# Substitutions in a nanobody against a Teratosphaeria destructans AA1-like protein

The target is an AA1-like domain-containing protein from Teratosphaeria destructans, possibly a single domain of it: MYTSLLTLTLALATSTPITALSIQSRSTTVAQGTQSCKAKDSGNAITYTVFIGSPFDGDFCHTIQHTINSELGLSKQDIKSGTGTIEWRDCDSHASGQNYKLLFEYQHNHGAEINKALHGLFPSINGFNCPHH

The starting nanobody is: QVQLAETGGGLVQPGGARTLSCAASESIPFPIIMGWYRQAPGKPRELVAEITSVGKANYGDSLKGRFTISRDNAANTVNLQMNNLAPEDTALYYCNAFALGPFGFEDYWGQGTQVTVSS

The site is mostly helical. One stretch of the target presents Phe60, His62, Thr63, His66, Thr67, Ser70 and Glu71. Loop residue Gly73 leads on to Lys76, Ile79 and Lys80, and a later segment adds Lys116, Ala117, Gly120 and Leu121.

Residues are numbered sequentially along each chain, not by an antibody scheme. Every structure and every effect on binding described here comes from computation, not from experiment. Each candidate is built on, and compared with, the best design so far, called the template.

## Thr52→Asn and Val54→Ile

In the binder's CDR2, Thr52 only grazes the target's Ser70, while Val54 packs against Thr67, Ala117 and Gly120. The pair of substitutions comes out ahead in the prediction and becomes the template.

Asn52 hydrogen-bonds to Ser70 and Glu71. Ile54 keeps Thr67 and Gly120 and trades Ala117 for Glu71, Lys116 and Leu121, and the binder's Ser53 gains a hydrogen bond to Thr67. Both new side chains reach a little farther, which plausibly helps, but their contributions cannot be separated.

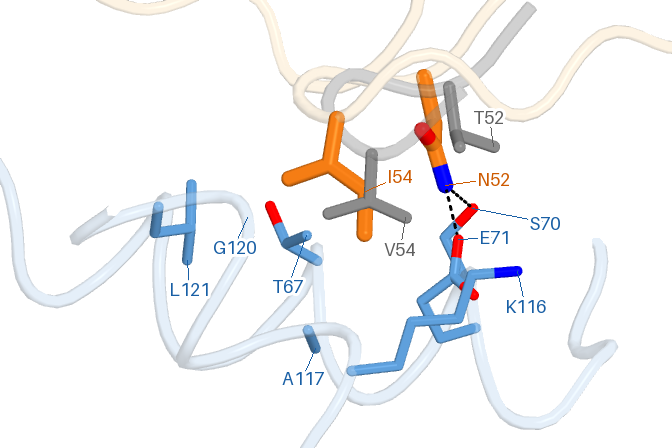
Val54→Ile and Thr52→Asn near target Thr67, Ser70, Glu71 and Leu121, with old side chains in gray, new ones in orange and target residues in blue. Here and below, any dashes link polar atoms that lie close in one sampled model; the discussion ignores those that don't recur across predictions.

## Ile54→Val and Asp107→Arg

Ile54 lies against the target patch around Thr67 and Leu121, and Asp107 in CDR3 forms salt bridges with the target's Lys76 and Lys80. This candidate ranks far lower, and the template stays.

No reliable binding pose emerges. Valine was accommodated in the starting design, so suspicion falls on the arginine, which would bring a positive charge up to two lysines.

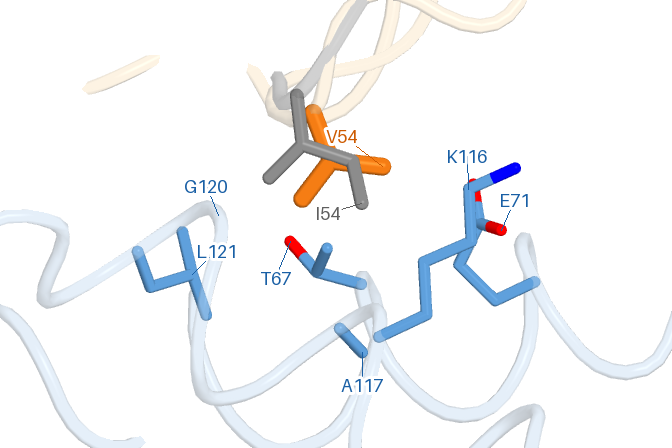
Ile54→Val laid onto the template's pose, near target Thr67, Glu71 and Leu121.

## Phe105→His

The binder's Phe105, in CDR3, packs against the target's His62 and His66. Histidine here is predicted to weaken binding and is not kept.

His105 merely brushes Ile79, and the pose shifts. The binder's Glu50 picks up Ser75 and the Lys76 backbone, but Phe30 leaves Phe60, and Asn52 exchanges its earlier hydrogen bonds for one to the Ser70 backbone. A more polar ring may hold this surface less well.

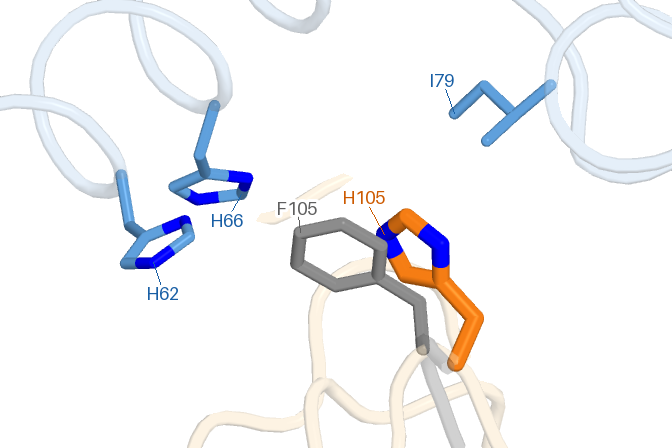
Phe105→His with target His62, His66 and Ile79.

## Phe98→Tyr

Phe98 in CDR3 rests on the target's Lys76, Ile79 and Lys80. With tyrosine the modelled interaction gets weaker, so phenylalanine stays.

Tyr98 keeps both lysines but loses Ile79, and a new hydrogen bond from the binder's Glu50 to the Lys76 backbone does not compensate. The hydroxyl may push the ring away from its best hydrophobic contact.

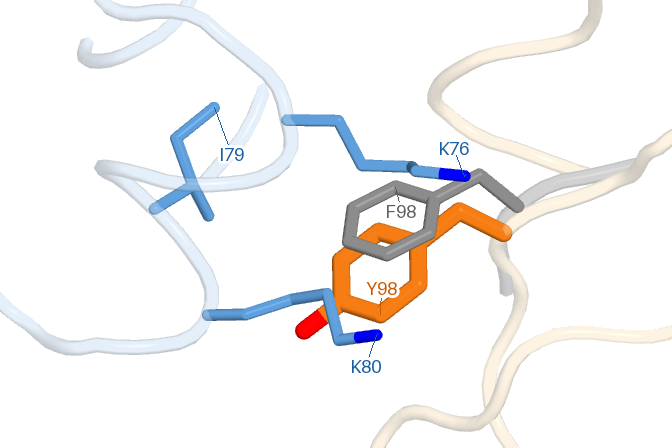
Phe98→Tyr with target Lys76, Ile79 and Lys80.

## Ile32→Met

In the template, Ile32 of CDR1 touches the target's His66. Methionine is predicted to be very harmful and is dropped.

Met32 still touches His66. The losses are in CDR3, where Phe98 leaves the target's Ile79 and Leu100 leaves His62. Isoleucine's compact, branched shape may help position that loop.

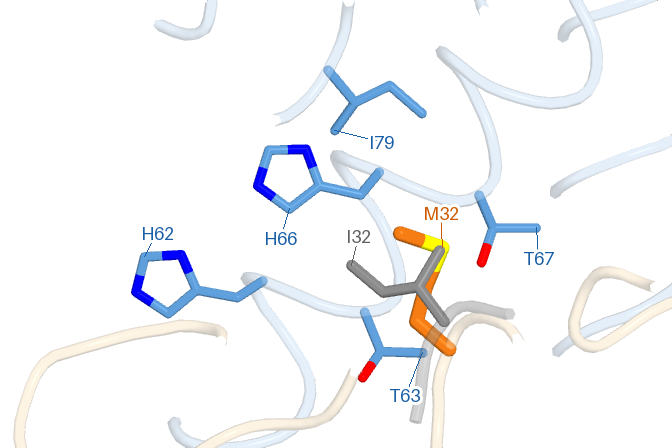
Ile32→Met with target His62, Thr63, His66 and Ile79.

## Asn52→Phe

The binder's Asn52 hydrogen-bonds to the target's Ser70 and Glu71. Phenylalanine comes out far behind in the prediction, leaving the template unchanged.

The ring packs on Ser70 but cannot replace either hydrogen bond. Three other binder contacts also go: Tyr37 to Lys76, Ser53 to Thr67 and Ile54 to Lys116. This polar spot seems to need a hydrogen-bonding partner more than bulk.

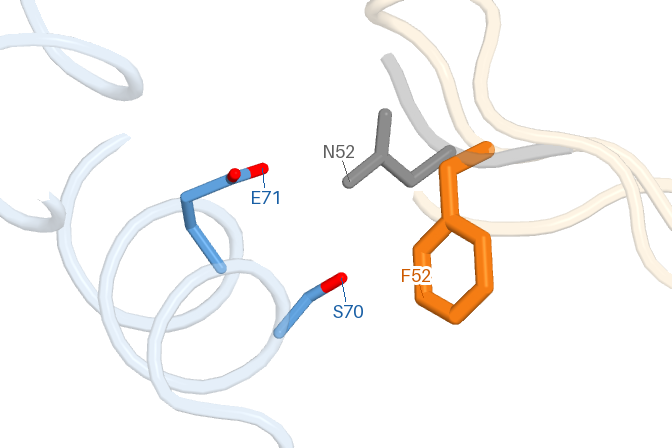
Asn52→Phe with target Ser70 and Glu71.

## Phe98→Ile

This candidate replaces the binder ring that spans Lys76, Ile79 and Lys80 with a branched aliphatic side chain. It ranks far lower and is set aside.

Like tyrosine, Ile98 retains the lysines and misses Ile79. The binder's Asn52 also loses its hydrogen bond to Glu71. Hydrophobicity alone seems insufficient here, and the ring's shape probably matters.

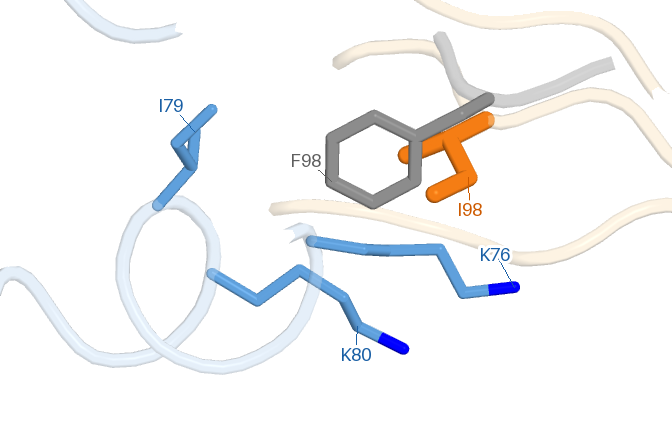
Phe98→Ile with target Lys76, Ile79 and Lys80.

## Phe30→Asn and Phe105→Leu

Phe30 in CDR1 packs on the target's Asp59 and Phe60, and its backbone hydrogen-bonds to Thr63. Phe105 sits against His62 and His66. Together the substitutions are predicted to strengthen binding, and both are carried forward.

Asn30 keeps Phe60 and the backbone bond. Leu105 keeps His66 and exchanges His62 for Ile79, although the binder's Asp107 loses its salt bridge to Lys80. Leucine may suit Ile79 as a nonpolar partner, but the contacts do not show which substitution brings the gain.

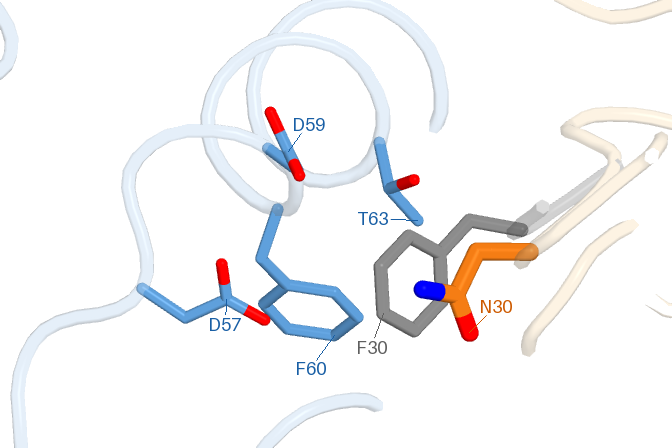
Phe30→Asn with target Asp59, Phe60 and Thr63.

## Asn52→Thr and Ile54→Val

Asn52 bonds to the target's Ser70 and Glu71, and Ile54 covers Thr67, Glu71 and the segment from Lys116 to Leu121. Restoring the starting residues makes the modelled interaction much weaker, so the template holds.

Thr52 hardly reaches Ser70, and Val54 retains only Thr67, Gly120 and Leu121. The binder's Lys56 also leaves Glu71, and Asn30 loses its backbone bond to Thr63. This supports the value of the Asn52 and Ile54 pair without separating the two.

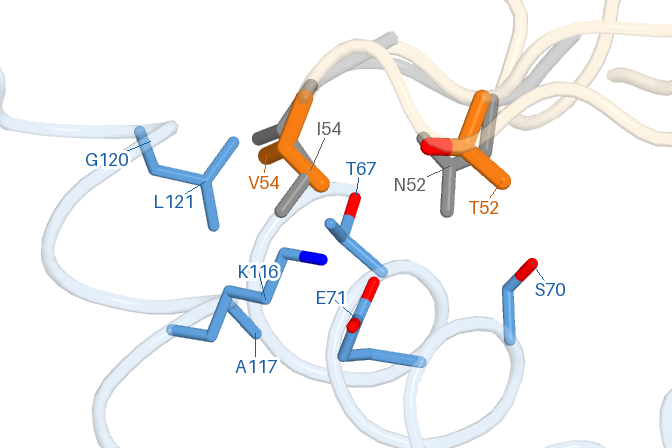
Ile54→Val and Asn52→Thr with target Thr67, Ser70, Glu71 and Leu121.

## Glu50→Ile and Ser53→Asp

Both CDR2 residues make only glancing contact, Glu50 with the target's Lys76 and Ser53 with Thr63, Thr67 and Leu121. The combination is predicted to be severely harmful and is discarded.

The model finds no dependable pose. Isoleucine removes a negative charge near Lys76, while aspartate adds one beside an uncharged, partly hydrophobic patch. Either could be responsible.

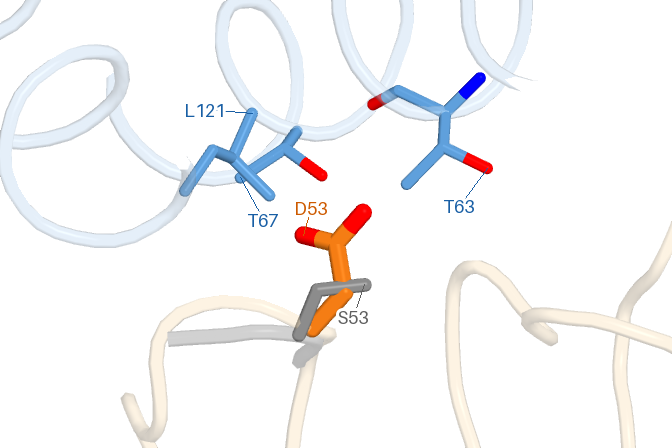
Ser53→Asp laid onto the template's pose, near target Thr63, Thr67 and Leu121.

## Ser53→Tyr

Here the binder's Ser53, in light contact with Thr63, Thr67 and Leu121, changes alone. Tyrosine comes out far ahead in the prediction and gives a new template.

Tyr53 packs against all three target residues and reaches Phe60, while the binder's Asn30 gains packing on Thr63. The ring probably fills space that serine left open, covering Phe60, Leu121 and the threonine methyl groups.

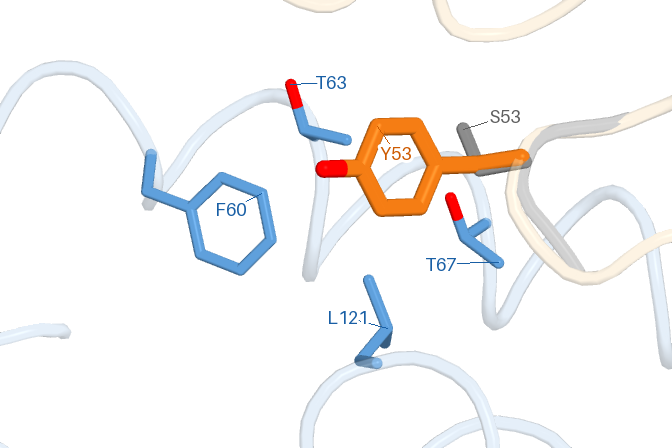
Ser53→Tyr with target Phe60, Thr63, Thr67 and Leu121.

## Asn30→Ser and Asn96→His

Asn30 packs on the target's Phe60 and Thr63, with a backbone bond to the latter, and Asn96 in CDR3 hydrogen-bonds to Lys76. The pair is predicted to be harmless but no real improvement, so the template stays.

Ser30 preserves the same contacts. His96 packs on Lys76 instead of bonding to it, and that lysine loses the binder's Tyr37 and Asp107 while gaining a salt bridge with Glu50. These exchanges may roughly cancel.

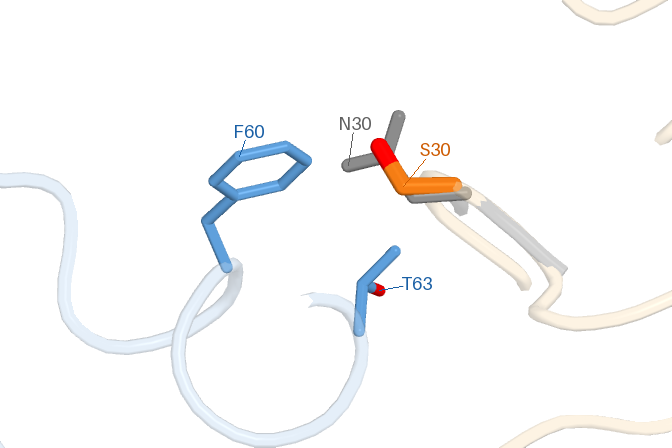
Asn30→Ser with target Phe60 and Thr63.

## Ile54→Met and Phe98→Leu

Ile54 touches the target's Thr67, Glu71, Lys116, Gly120 and Leu121, and Phe98 touches Lys76, Ile79 and Lys80. The candidate ranks lower and is not adopted.

Met54 gains Ala117 but gives up Lys116 and Leu121. Leu98 misses Ile79, as the other replacements there did. The binder's Asn30 also leaves Phe60, and Lys56 leaves Glu71. Poorer hydrophobic fit at either position could explain the result.

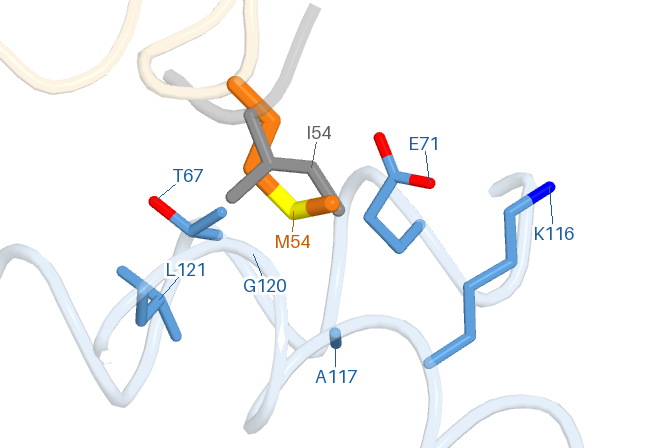
Ile54→Met with target Thr67, Lys116, Ala117 and Leu121.

## Ile32→Tyr

The binder's Ile32, against the target's His66, now becomes aromatic. This is predicted to weaken binding, and isoleucine remains.

Tyr32 touches His62 and Thr63 as well as His66, so the contacts do not explain the drop. Touching more residues need not mean fitting better.

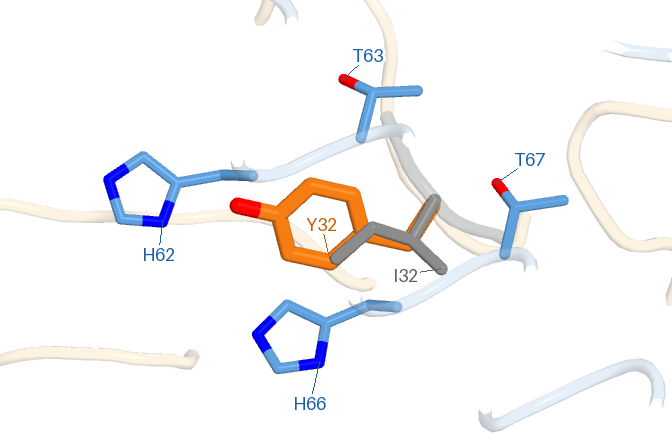
Ile32→Tyr with target His62, Thr63 and His66.

## Ile33→Arg and Leu105→Phe

Ile33 in CDR1 packs on the target's Lys76, and Leu105 now lies against His66, Ile79 and Lys80. The candidate falls far behind in the prediction and is dropped.

No trustworthy pose is found. Earlier templates accommodated Phe105, making Arg33 the likelier cause. It would put a long, positive side chain next to Lys76, though it is not tested alone.

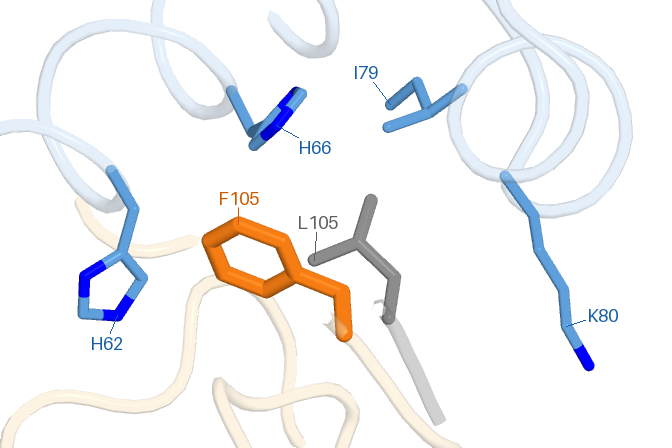
Leu105→Phe laid onto the template's pose, near target His62, His66, Ile79 and Lys80.

## Ile32→Leu and Ile54→Val

Ile32 contacts the target's His66, and Ile54 spans the patch from Thr67 to Leu121. With these conservative substitutions the modelled interaction weakens, and neither is kept.

Leu32 holds His66, while Val54 loses Lys116. The binder's Tyr53 also leaves Thr67, and Phe98 leaves Ile79. That last loss occurred with Met32 too, which fits the idea that position 32 supports CDR3, but valine may share the blame.

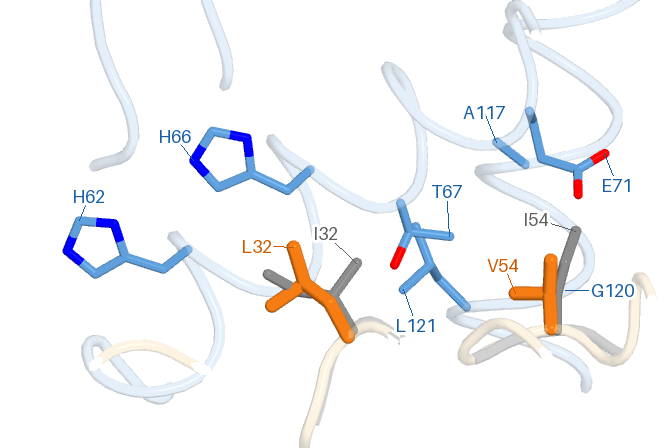
Ile54→Val and Ile32→Leu with target His66, Thr67, Glu71 and Leu121.

## Tyr53→Ser and Ile54→Val

Between them, the binder's Tyr53 and Ile54 cover the target's Phe60, Thr63, Thr67, Glu71, Lys116, Gly120 and Leu121. Shrinking both is predicted to weaken binding greatly, so the template stands.

Ser53 offers just a hydrogen bond to Thr67, and Val54 loses Glu71 and Lys116. The binder's Ile32 gains Thr63, apparently to little effect. Given the earlier result for tyrosine alone, losing the ring probably accounts for much of the drop.

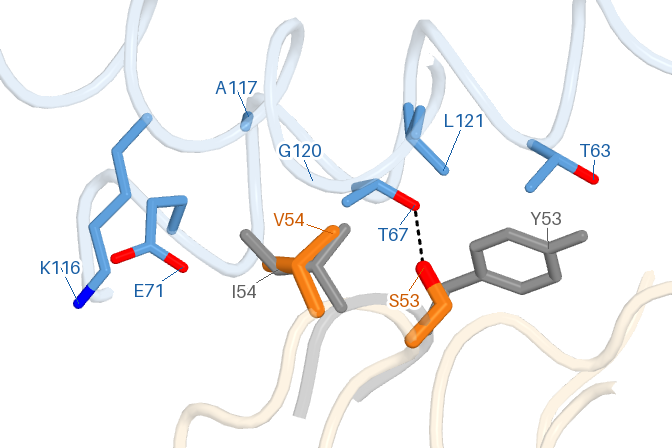
Ile54→Val and Tyr53→Ser with target Thr63, Thr67, Glu71 and Leu121.

## The final design and what the target favors

The best design carries Phe30→Asn, Thr52→Asn, Ser53→Tyr, Val54→Ile and Phe105→Leu. It ranks far higher than the start, with a confidently predicted interface: QVQLAETGGGLVQPGGARTLSCAASESIPNPIIMGWYRQAPGKPRELVAEINYIGKANYGDSLKGRFTISRDNAANTVNLQMNNLAPEDTALYYCNAFALGPFGLEDYWGQGTQVTVSS

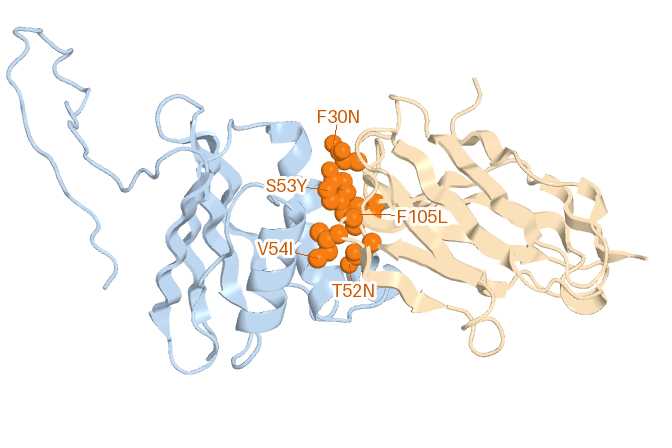
The whole final complex, with the target in pale blue, the binder in pale orange and side chains that differ from the start as orange spheres.

The predictions favor a CDR2 that combines packing with hydrogen bonds. Tyrosine at binder position 53, against the target's Phe60, Thr63, Thr67 and Leu121, is the clearest single gain. Beside it they favor Asn52 bonding to Ser70 and Glu71, together with Ile54 reaching toward Lys116 and Leu121.

On the other side of the site, they favor Phe98 across the target's Lys76, Ile79 and Lys80, and Ile32 against His66. Leucine at 105 and a small polar residue at 30 work in combination. The target's Lys76 is met by the binder's nonpolar Ile33, hydrogen bonds from Tyr37 and Asn96, and a salt bridge from Asp107, though its polar partners appear partly exchangeable.

The predictions argue against phenylalanine at binder position 52, histidine at 105, and the replacements tried for Ile32 and Phe98. Arginine near the target's Lys76 and Lys80 also looks best avoided, as does Ile50 with Asp53, although that evidence comes only from paired substitutions.